# Reshaping a minibinder for carboxymuconolactone decarboxylase

The target is a carboxymuconolactone decarboxylase from Actinomycetota, possibly a single domain of it. Its binding site is largely helical, with some loops, and mixes hydrophobic side chains with polar and charged ones.

Target sequence: MTSEFAYPDPDTLPGELREAVTQRASLNIFRMISHTPNLAPGFLSMAADVLQHNSLPATSRELVILRVGYRYQAGYETYQHVNIGRAIGMREDAIAAAESGATDGLDEREALLLRLTDVLLDRHTLTDAERDEALTVLTANQLADFTLTVGFYQMVCNFLNTFGVRPEN

Starting binder, 72 residues: MNIEELLEEAKELVEELIEDSGNPEAKFVLKYIELFEDDIDDRTEDELREEFEILKNIRKYFREEIKKEKKR

The two are predicted to dock like this:
Amino acid sequence: MTSEFAYPDPDTLPGELREAVTQRASLNIFRMISHTPNLAPGFLSMAADVLQHNSLPATSRELVILRVGYRYQAGYETYQHVNIGRAIGMREDAIAAAESGATDGLDEREALLLRLTDVLLDRHTLTDAERDEALTVLTANQLADFTLTVGFYQMVCNFLNTFGVRPEN
Amino acid sequence: MNIEELLEEAKELVEELIEDSGNPEAKFVLKYIELFEDDIDDRTEDELREEFEILKNIRKYFREEIKKEKKR
Repeated sequence: MTSEFAYPDPDTLPGELREAVTQRASLNIFRMISHTPNLAPGFLSMAADVLQHNSLPATSRELVILRVGYRYQAGYETYQHVNIGRAIGMREDAIAAAESGATDGLDEREALLLRLTDVLLDRHTLTDAERDEALTVLTANQLADFTLTVGFYQMVCNFLNTFGVRPEN
Repeated sequence: MNIEELLEEAKELVEELIEDSGNPEAKFVLKYIELFEDDIDDRTEDELREEFEILKNIRKYFREEIKKEKKR
């Protein structure tokens, strides 16, 4: 377990970044990402787009995010997204499936997304057959967003784990 | 009711739970609502329909959580 890194002093940040990281519901990930004032704006923009403009349905998006978080042992990410998942109406058996990796009881799309998340994490690509199978239940836009969601949350998990980001008090 | 009214109702419930208990779960959801609020004019019709249903679920969920908190 990597210990929690020191949080930046918000008074040392450029004005626009300081505003972005001190928004009303300040979260520890936002505070910690300000160690990189040069990359934080793009990171925050991408995070917002993945959460608000994803072509995957919201509960499918959260299933994928949770699976990445559990595979990376990123407790901050899984805690945050279990709470979001519950609040948006994600089923408890789907939340549990993200942790275990077992697809029993999931619908066809959920089971496929969970499996293909692990394929991307383990093999870093899909075969032609796997891509064709995905396109039976996803549009091309949804498949693109799926792959980018997995990759983005791999980056998020690496940052969270490396900087030891803890849940808010 | 329209989406702005539903958003405000959901946000008020989440804020109430934060104030009553300091609930960390509610803080994560509040940030999600704030991201949606900041970007509401940029959403497609399909995105707005989905977000309307999500906001109804959030309102229902936090009505339940507030009831639980008051019984403790």

The binder meets this site mainly through helices 2 and 3. Every structure and binding effect described here is computed, not measured. Each mutant is compared with the parent sequence, meaning the best design up to that point.

## E15R, E25Q and F36Y

Problem: What happens if we reverse a charge in helix 1, then remove a charge and add a hydroxyl in helix 2?

Solution: The mutant is expected to be a far weaker binder, with no reliable pose. In the parent sequence, Glu15 forms a salt bridge with target Arg24, so an arginine here could be repelled. With three simultaneous mutations, however, the cause stays open.

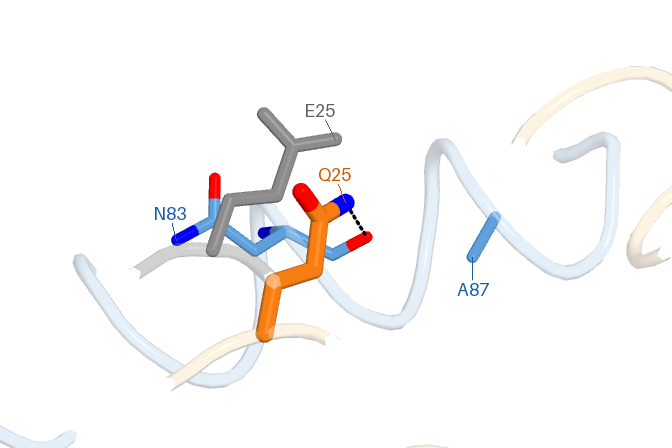
E25Q near target Asn83 and Ala87, with the old side chain gray, the new one orange and target residues blue. Here and below, any dashes link polar atoms that lie close in one sampled model; a bond that most other predictions lack is treated as absent in the text.

## E25Q

Problem: What does the glutamine in helix 2 do alone?

Solution: It is predicted to be harmless, but offers no advantage and is not kept. Like the glutamate, Gln25 rests against target Asn83. It also reaches target Tyr79, which binder Phe28 releases. The negative charge seems dispensable.

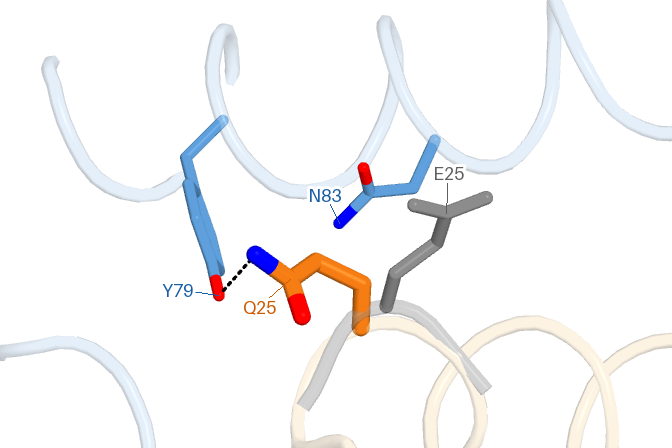
E25Q beside target Tyr79 and Asn83.

## E25L

Problem: And if the same position becomes hydrophobic?

Solution: We expect a weaker binder. Leu25 keeps target Asn83 and adds Ile84, but the pose shifts. Binder Glu15 loses its salt bridge, and Phe28 trades target Tyr76 and Tyr79 for Ile84. Since glutamine is tolerated, a polar tip may suit the neighboring asparagine better.

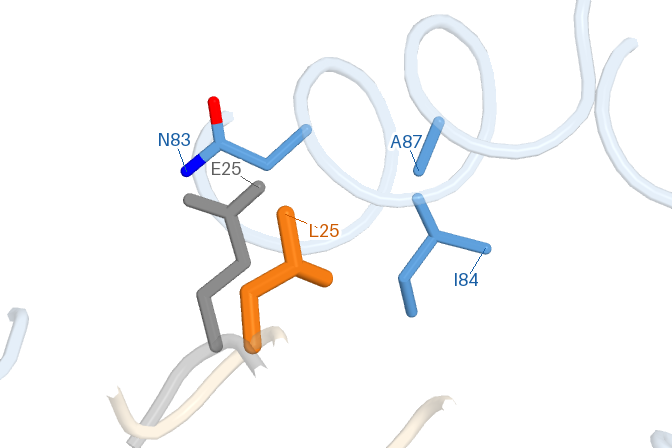
E25L with target Asn83, Ile84 and Ala87, the old binder superimposed on the new pose.

## F28L, L35V and D39T

Problem: Suppose helix 2 gets two smaller hydrophobic residues and a threonine for an aspartate. What follows?

Solution: The combination is predicted to be very harmful, leaving no credible complex. In the parent sequence, Phe28 nestles among target Leu27, Tyr76, Tyr79, Gln80, Asn83 and Glu168, Leu35 touches target Gln52, and Asp39 hydrogen-bonds to target His53. Losing the broad ring is a plausible cause, though this mutant does not isolate it.

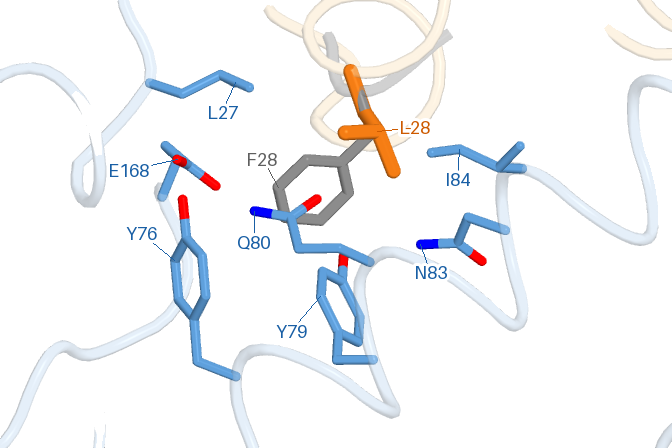
F28L among target Leu27, Tyr76, Tyr79, Gln80, Asn83, Ile84 and Glu168.

## N57W

Problem: How does tryptophan fare in place of this helix 3 asparagine?

Solution: A much weaker binder is expected, and its placement becomes uncertain. Binder Asn57 lies against target Ile88 and Gly89 and hydrogen-bonds to the Ile88 backbone. A bulky indole probably cannot reproduce that close polar fit.

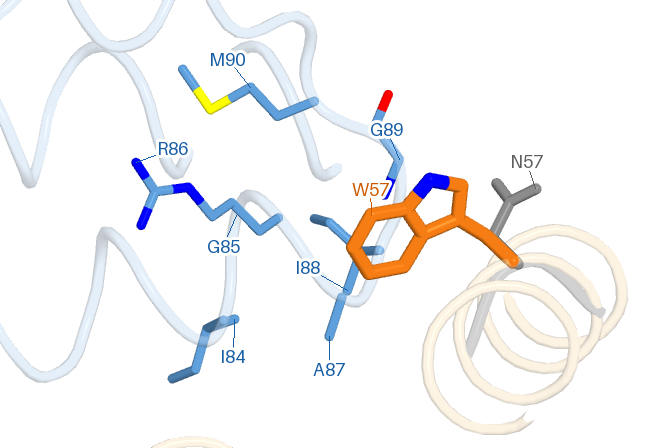
N57W overlaid on the earlier design's pose, beside target residues Ile84 through Met90.

## L35V

Problem: What if we only shorten Leu35, in helix 2?

Solution: This mutation is predicted to be harmful. Val35 retains target Gln52 and adds Ala48, while binder Phe28 exchanges target Tyr76, Tyr79 and Glu168 for His81 and Ile84. The local contacts do not explain the loss; valine's shorter reach or lower helix propensity might.

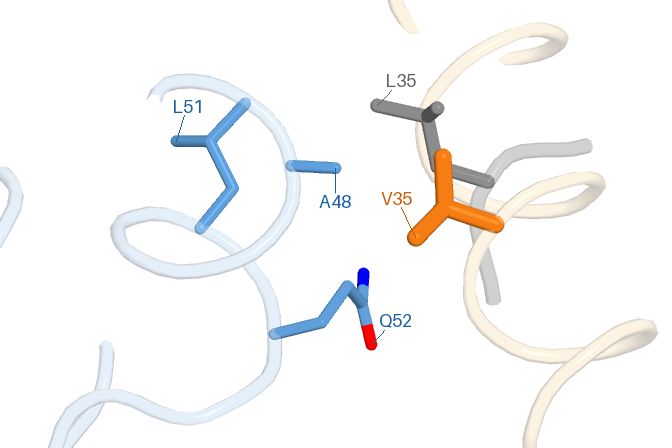
L35V with target Ala48, Leu51 and Gln52.

## I58Y

Problem: Back in helix 3, what comes of swapping isoleucine for tyrosine?

Solution: The mutant is expected to be a far weaker binder and cannot be docked with confidence. Binder Ile58 fits against target Ala87 and Ile88, with a main-chain hydrogen bond to Ala87. Where backbones approach so closely, there may be no room for a ring.

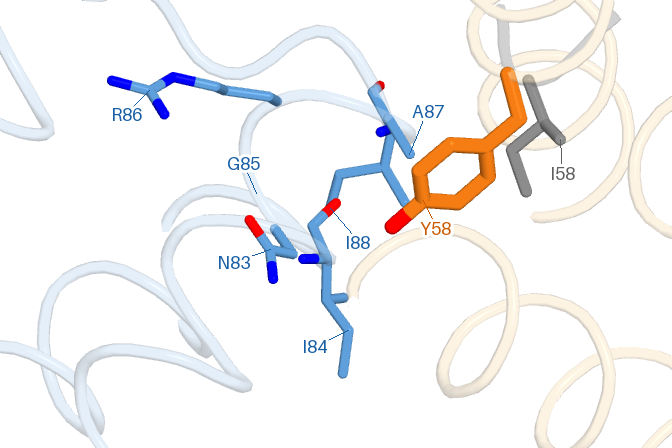
I58Y overlaid on the earlier design's pose, beside target residues Asn83 through Ile88.

## D39H

Problem: Does histidine in place of this helix 2 aspartate change anything?

Solution: The predicted effect is neutral, so the starting design remains the parent sequence. The aspartate's hydrogen bond to target His53 gives way to glancing contacts with Ala48, Asp49 and His53. That bond appears not to be essential.

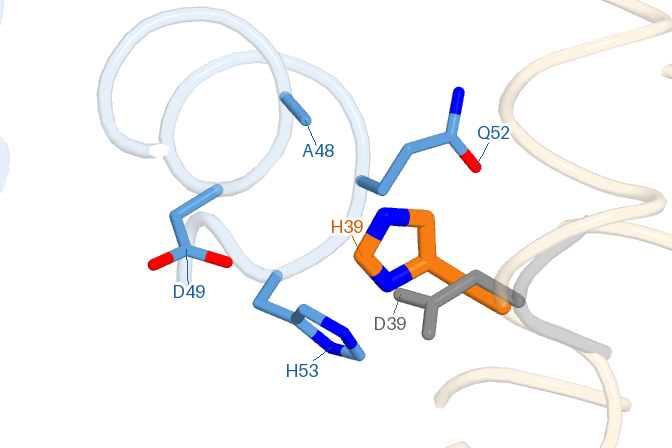
D39H near target Ala48, Asp49, Gln52 and His53.

## K31Y

Problem: What happens when a lysine midway along helix 2 becomes tyrosine?

Solution: We expect a stronger binder, and this mutant becomes the parent sequence. Lys31 hydrogen-bonds to target Gln23 and touches Leu27 and Phe30. Tyr31 gives up the bond, keeps that packing and extends to target Arg24 and Leu51. A ring probably covers this largely hydrophobic patch better than a flexible, charged chain.

Elsewhere, binder Phe28 moves from target Tyr76 and Tyr79 to His81 and Ile84, and binder Val29 also reaches Ile84. The gain comes despite the loss of the binder's Glu15 salt bridge.

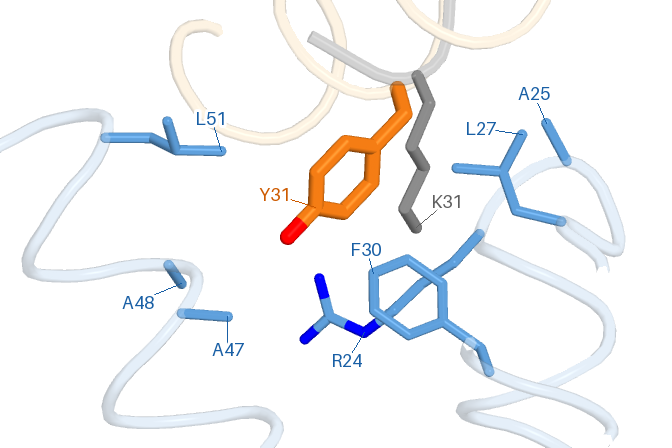
K31Y among target Arg24, Leu27, Phe30, Leu51 and their neighbors.

## F36V

Problem: Further along helix 2, what does replacing a ring with valine do?

Solution: It is predicted to be helpful and is carried forward. Both residues merely graze target Gln52, but binder Leu35 now meets target Arg24, and binder Arg43 gains a hydrogen bond to Gln52. The benefit may be indirect, with a smaller residue letting its neighbors settle.

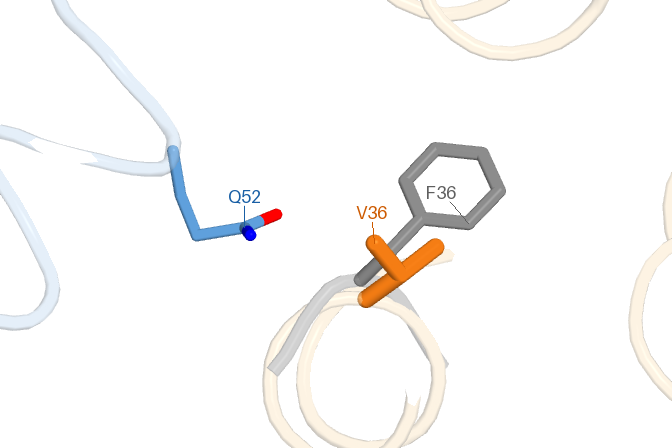
F36V beside target Gln52.

## R43Q

Problem: How does glutamine compare with arginine in the loop between helices 2 and 3?

Solution: The mutant is expected to bind about equally well, and Arg43 stays. Gln43 loses the hydrogen bond to target Gln52, only brushing it and His53, while binder Leu35 leaves target Arg24. These are the very contacts that arrive with F36V, so they alone are unlikely to explain its benefit.

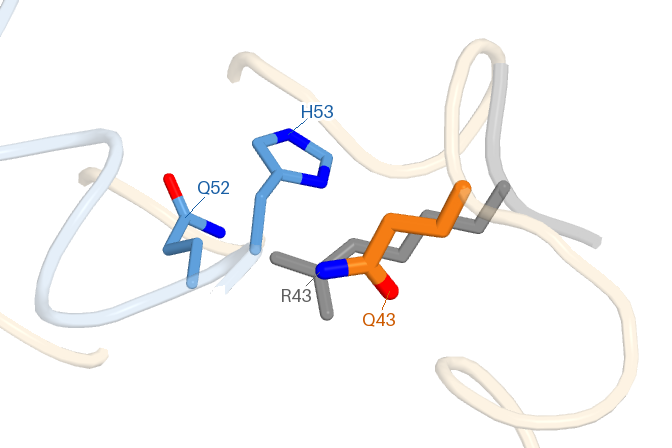
R43Q near target Gln52 and His53.

## P24N, E34L and L35M

Problem: What do asparagine, leucine and methionine do together in helix 2?

Solution: The trio is predicted to be helpful and joins the parent sequence. Where Pro24 and Glu34 hardly reach the target, Asn24 sits against target Glu168 and Asn169, and Leu34 against target Ala25. Met35 keeps target Arg24 and Ala48 but releases Leu51 and Gln52.

Binder Leu30 also gains Ala25, and Tyr32 gains packing and a backbone hydrogen bond with Gln52, while Asp38 loses a salt bridge to Arg24. Matching an amide to polar residues and leucine to alanine makes chemical sense, but no single mutation can claim the credit.

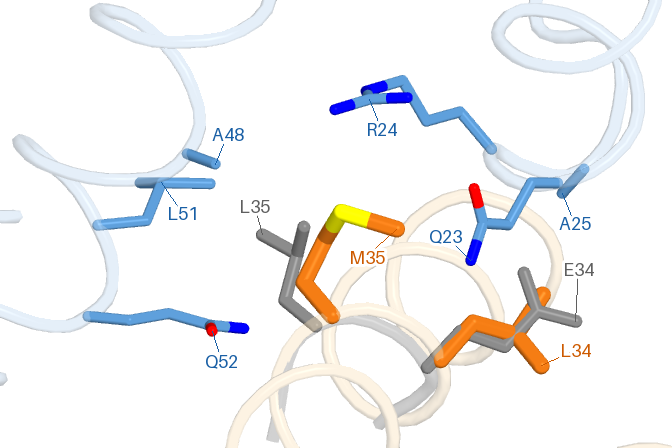
L35M and E34L with target Gln23, Arg24, Ala25, Ala48, Leu51 and Gln52.

## E25N, V29Y and D38L

Problem: What if helix 2 sheds two negative charges and acquires a tyrosine?

Solution: A far weaker binder is expected. Asn25 hydrogen-bonds to target Tyr79 but loses the backbone bond to Asn83. Tyr29 keeps the valine's partners, target Ile84 and Ala87, and bonds to the Asn83 backbone. Leu38 skims target Gln23, whereas the aspartate has no steady partner.

Meanwhile, binder Lys27 leaves target Glu168, Phe28 leaves target Leu51, and Tyr32 loses its bond to target Gln52. The new hydrogen bonds may come at the price of a poorly seated helix.

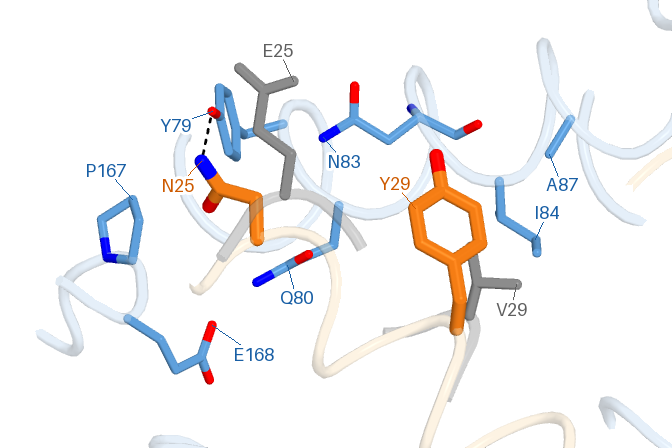
V29Y and E25N near target Tyr79, Asn83, Ile84 and Ala87.

## Y31I, Y32S and R43Y

Problem: Suppose we take two tyrosines out of helix 2 and put one in the loop. What then?

Solution: These mutations are predicted to be very harmful. Ile31 holds target Arg24 and Leu27 and adds Ala25, but misses Phe30 and Leu51. Ser32 makes no lasting contact, while Tyr43 preserves the arginine's interactions with target Gln52 and His53. Binder Phe28 also loses Leu51. Reduced aromatic packing is a likely explanation, although the blame cannot be apportioned.

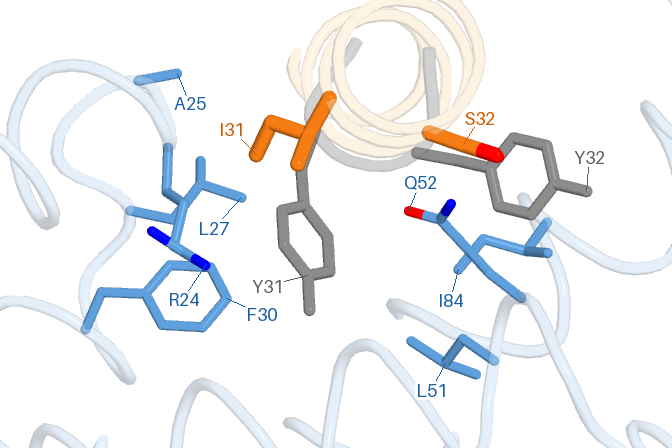
Y31I and Y32S with target Arg24, Leu27, Phe30, Leu51, Gln52 and Ile84.

## Y32S

Problem: What does the serine do by itself?

Solution: This mutant is expected to be a weaker binder. Ser32 keeps the backbone hydrogen bond to target Gln52 and adds a side-chain bond, but the tyrosine's packing against Gln52 and Ile84 disappears. The ring's surface seems worth more than the added bond.

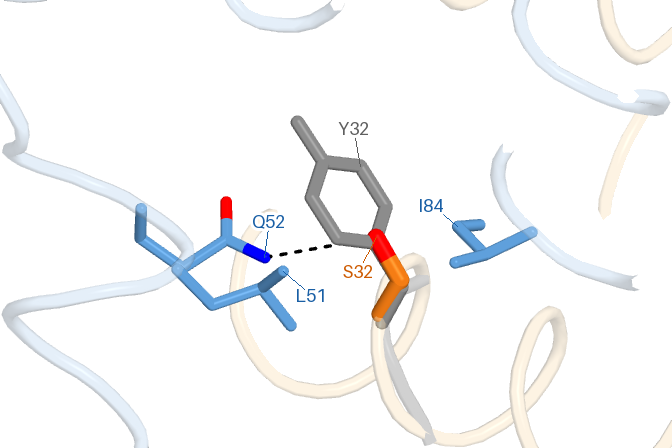
Y32S beside target Leu51, Gln52 and Ile84.

## V36H

Problem: How does histidine compare with valine at position 36 of helix 2?

Solution: The mutation is predicted to be very harmful and is not kept. Val36 now makes a backbone hydrogen bond to target Gln52, whereas His36 simply leans on that residue. Although binder Met35 and Glu50 gain hydrogen bonds, Lys27, Phe28 and Leu30 lose target Glu168, Leu51 and Ala25, respectively. As valine also outperforms phenylalanine, a ring here may disturb how the helix sits.

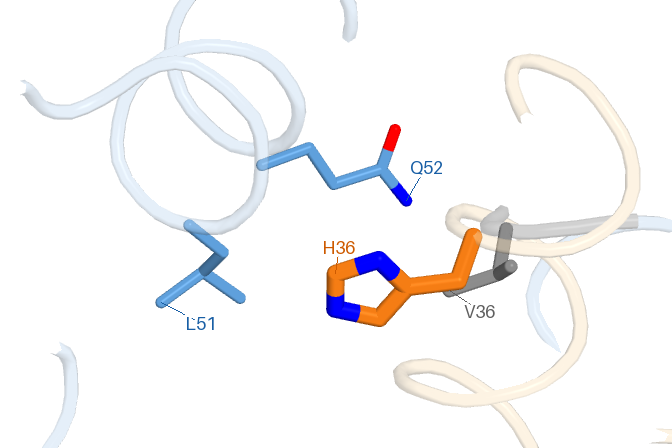
V36H beside target Leu51 and Gln52.

## The resulting design

The best design carries P24N, K31Y, E34L, L35M and F36V. It is expected to be a far stronger binder than the starting design, and its interface is modelled with confidence.

Final sequence: MNIEELLEEAKELVEELIEDSGNNEAKFVLYYILMVEDDIDDRTEDELREEFEILKNIRKYFREEIKKEKKR

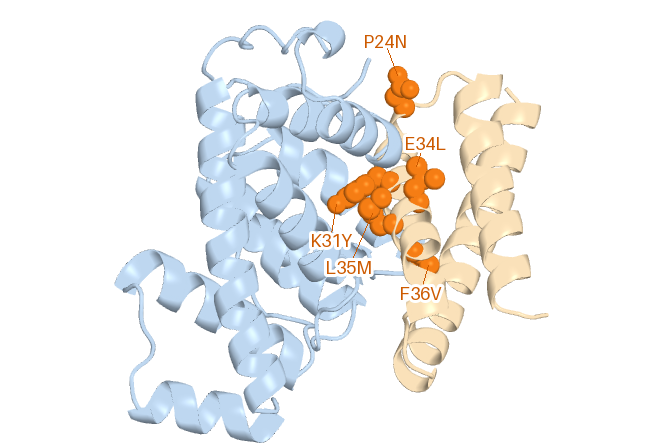
The whole final complex, with the target pale blue, the binder pale orange and the mutated side chains as orange spheres.

## What does this target want from a binder?

The predictions favor an aromatic center on helix 2: Tyr31 against target Arg24, Leu27, Phe30 and Leu51, and Tyr32 against target Gln52 and Ile84. Binder Phe28, never mutated alone, spans target Leu27, Leu51, Gln80, His81 and Ile84.

Around this center, they favor a compact valine at binder position 36 and a polar glutamate or glutamine at 25. Polar Asn24 and hydrophobic Leu34 and Met35 are supported as a group. On helix 3, Asn57 and Ile58 suit the close approach to target Ala87 and Ile88.

The predictions argue against rings at binder positions 36, 57 and 58, leucine at 25, serine at 32 and valine at 35. The hydrogen bonds from binder Asp39 and Arg43 each appear expendable, which suggests that well-fitted packing matters more on this surface than extra polar bonds.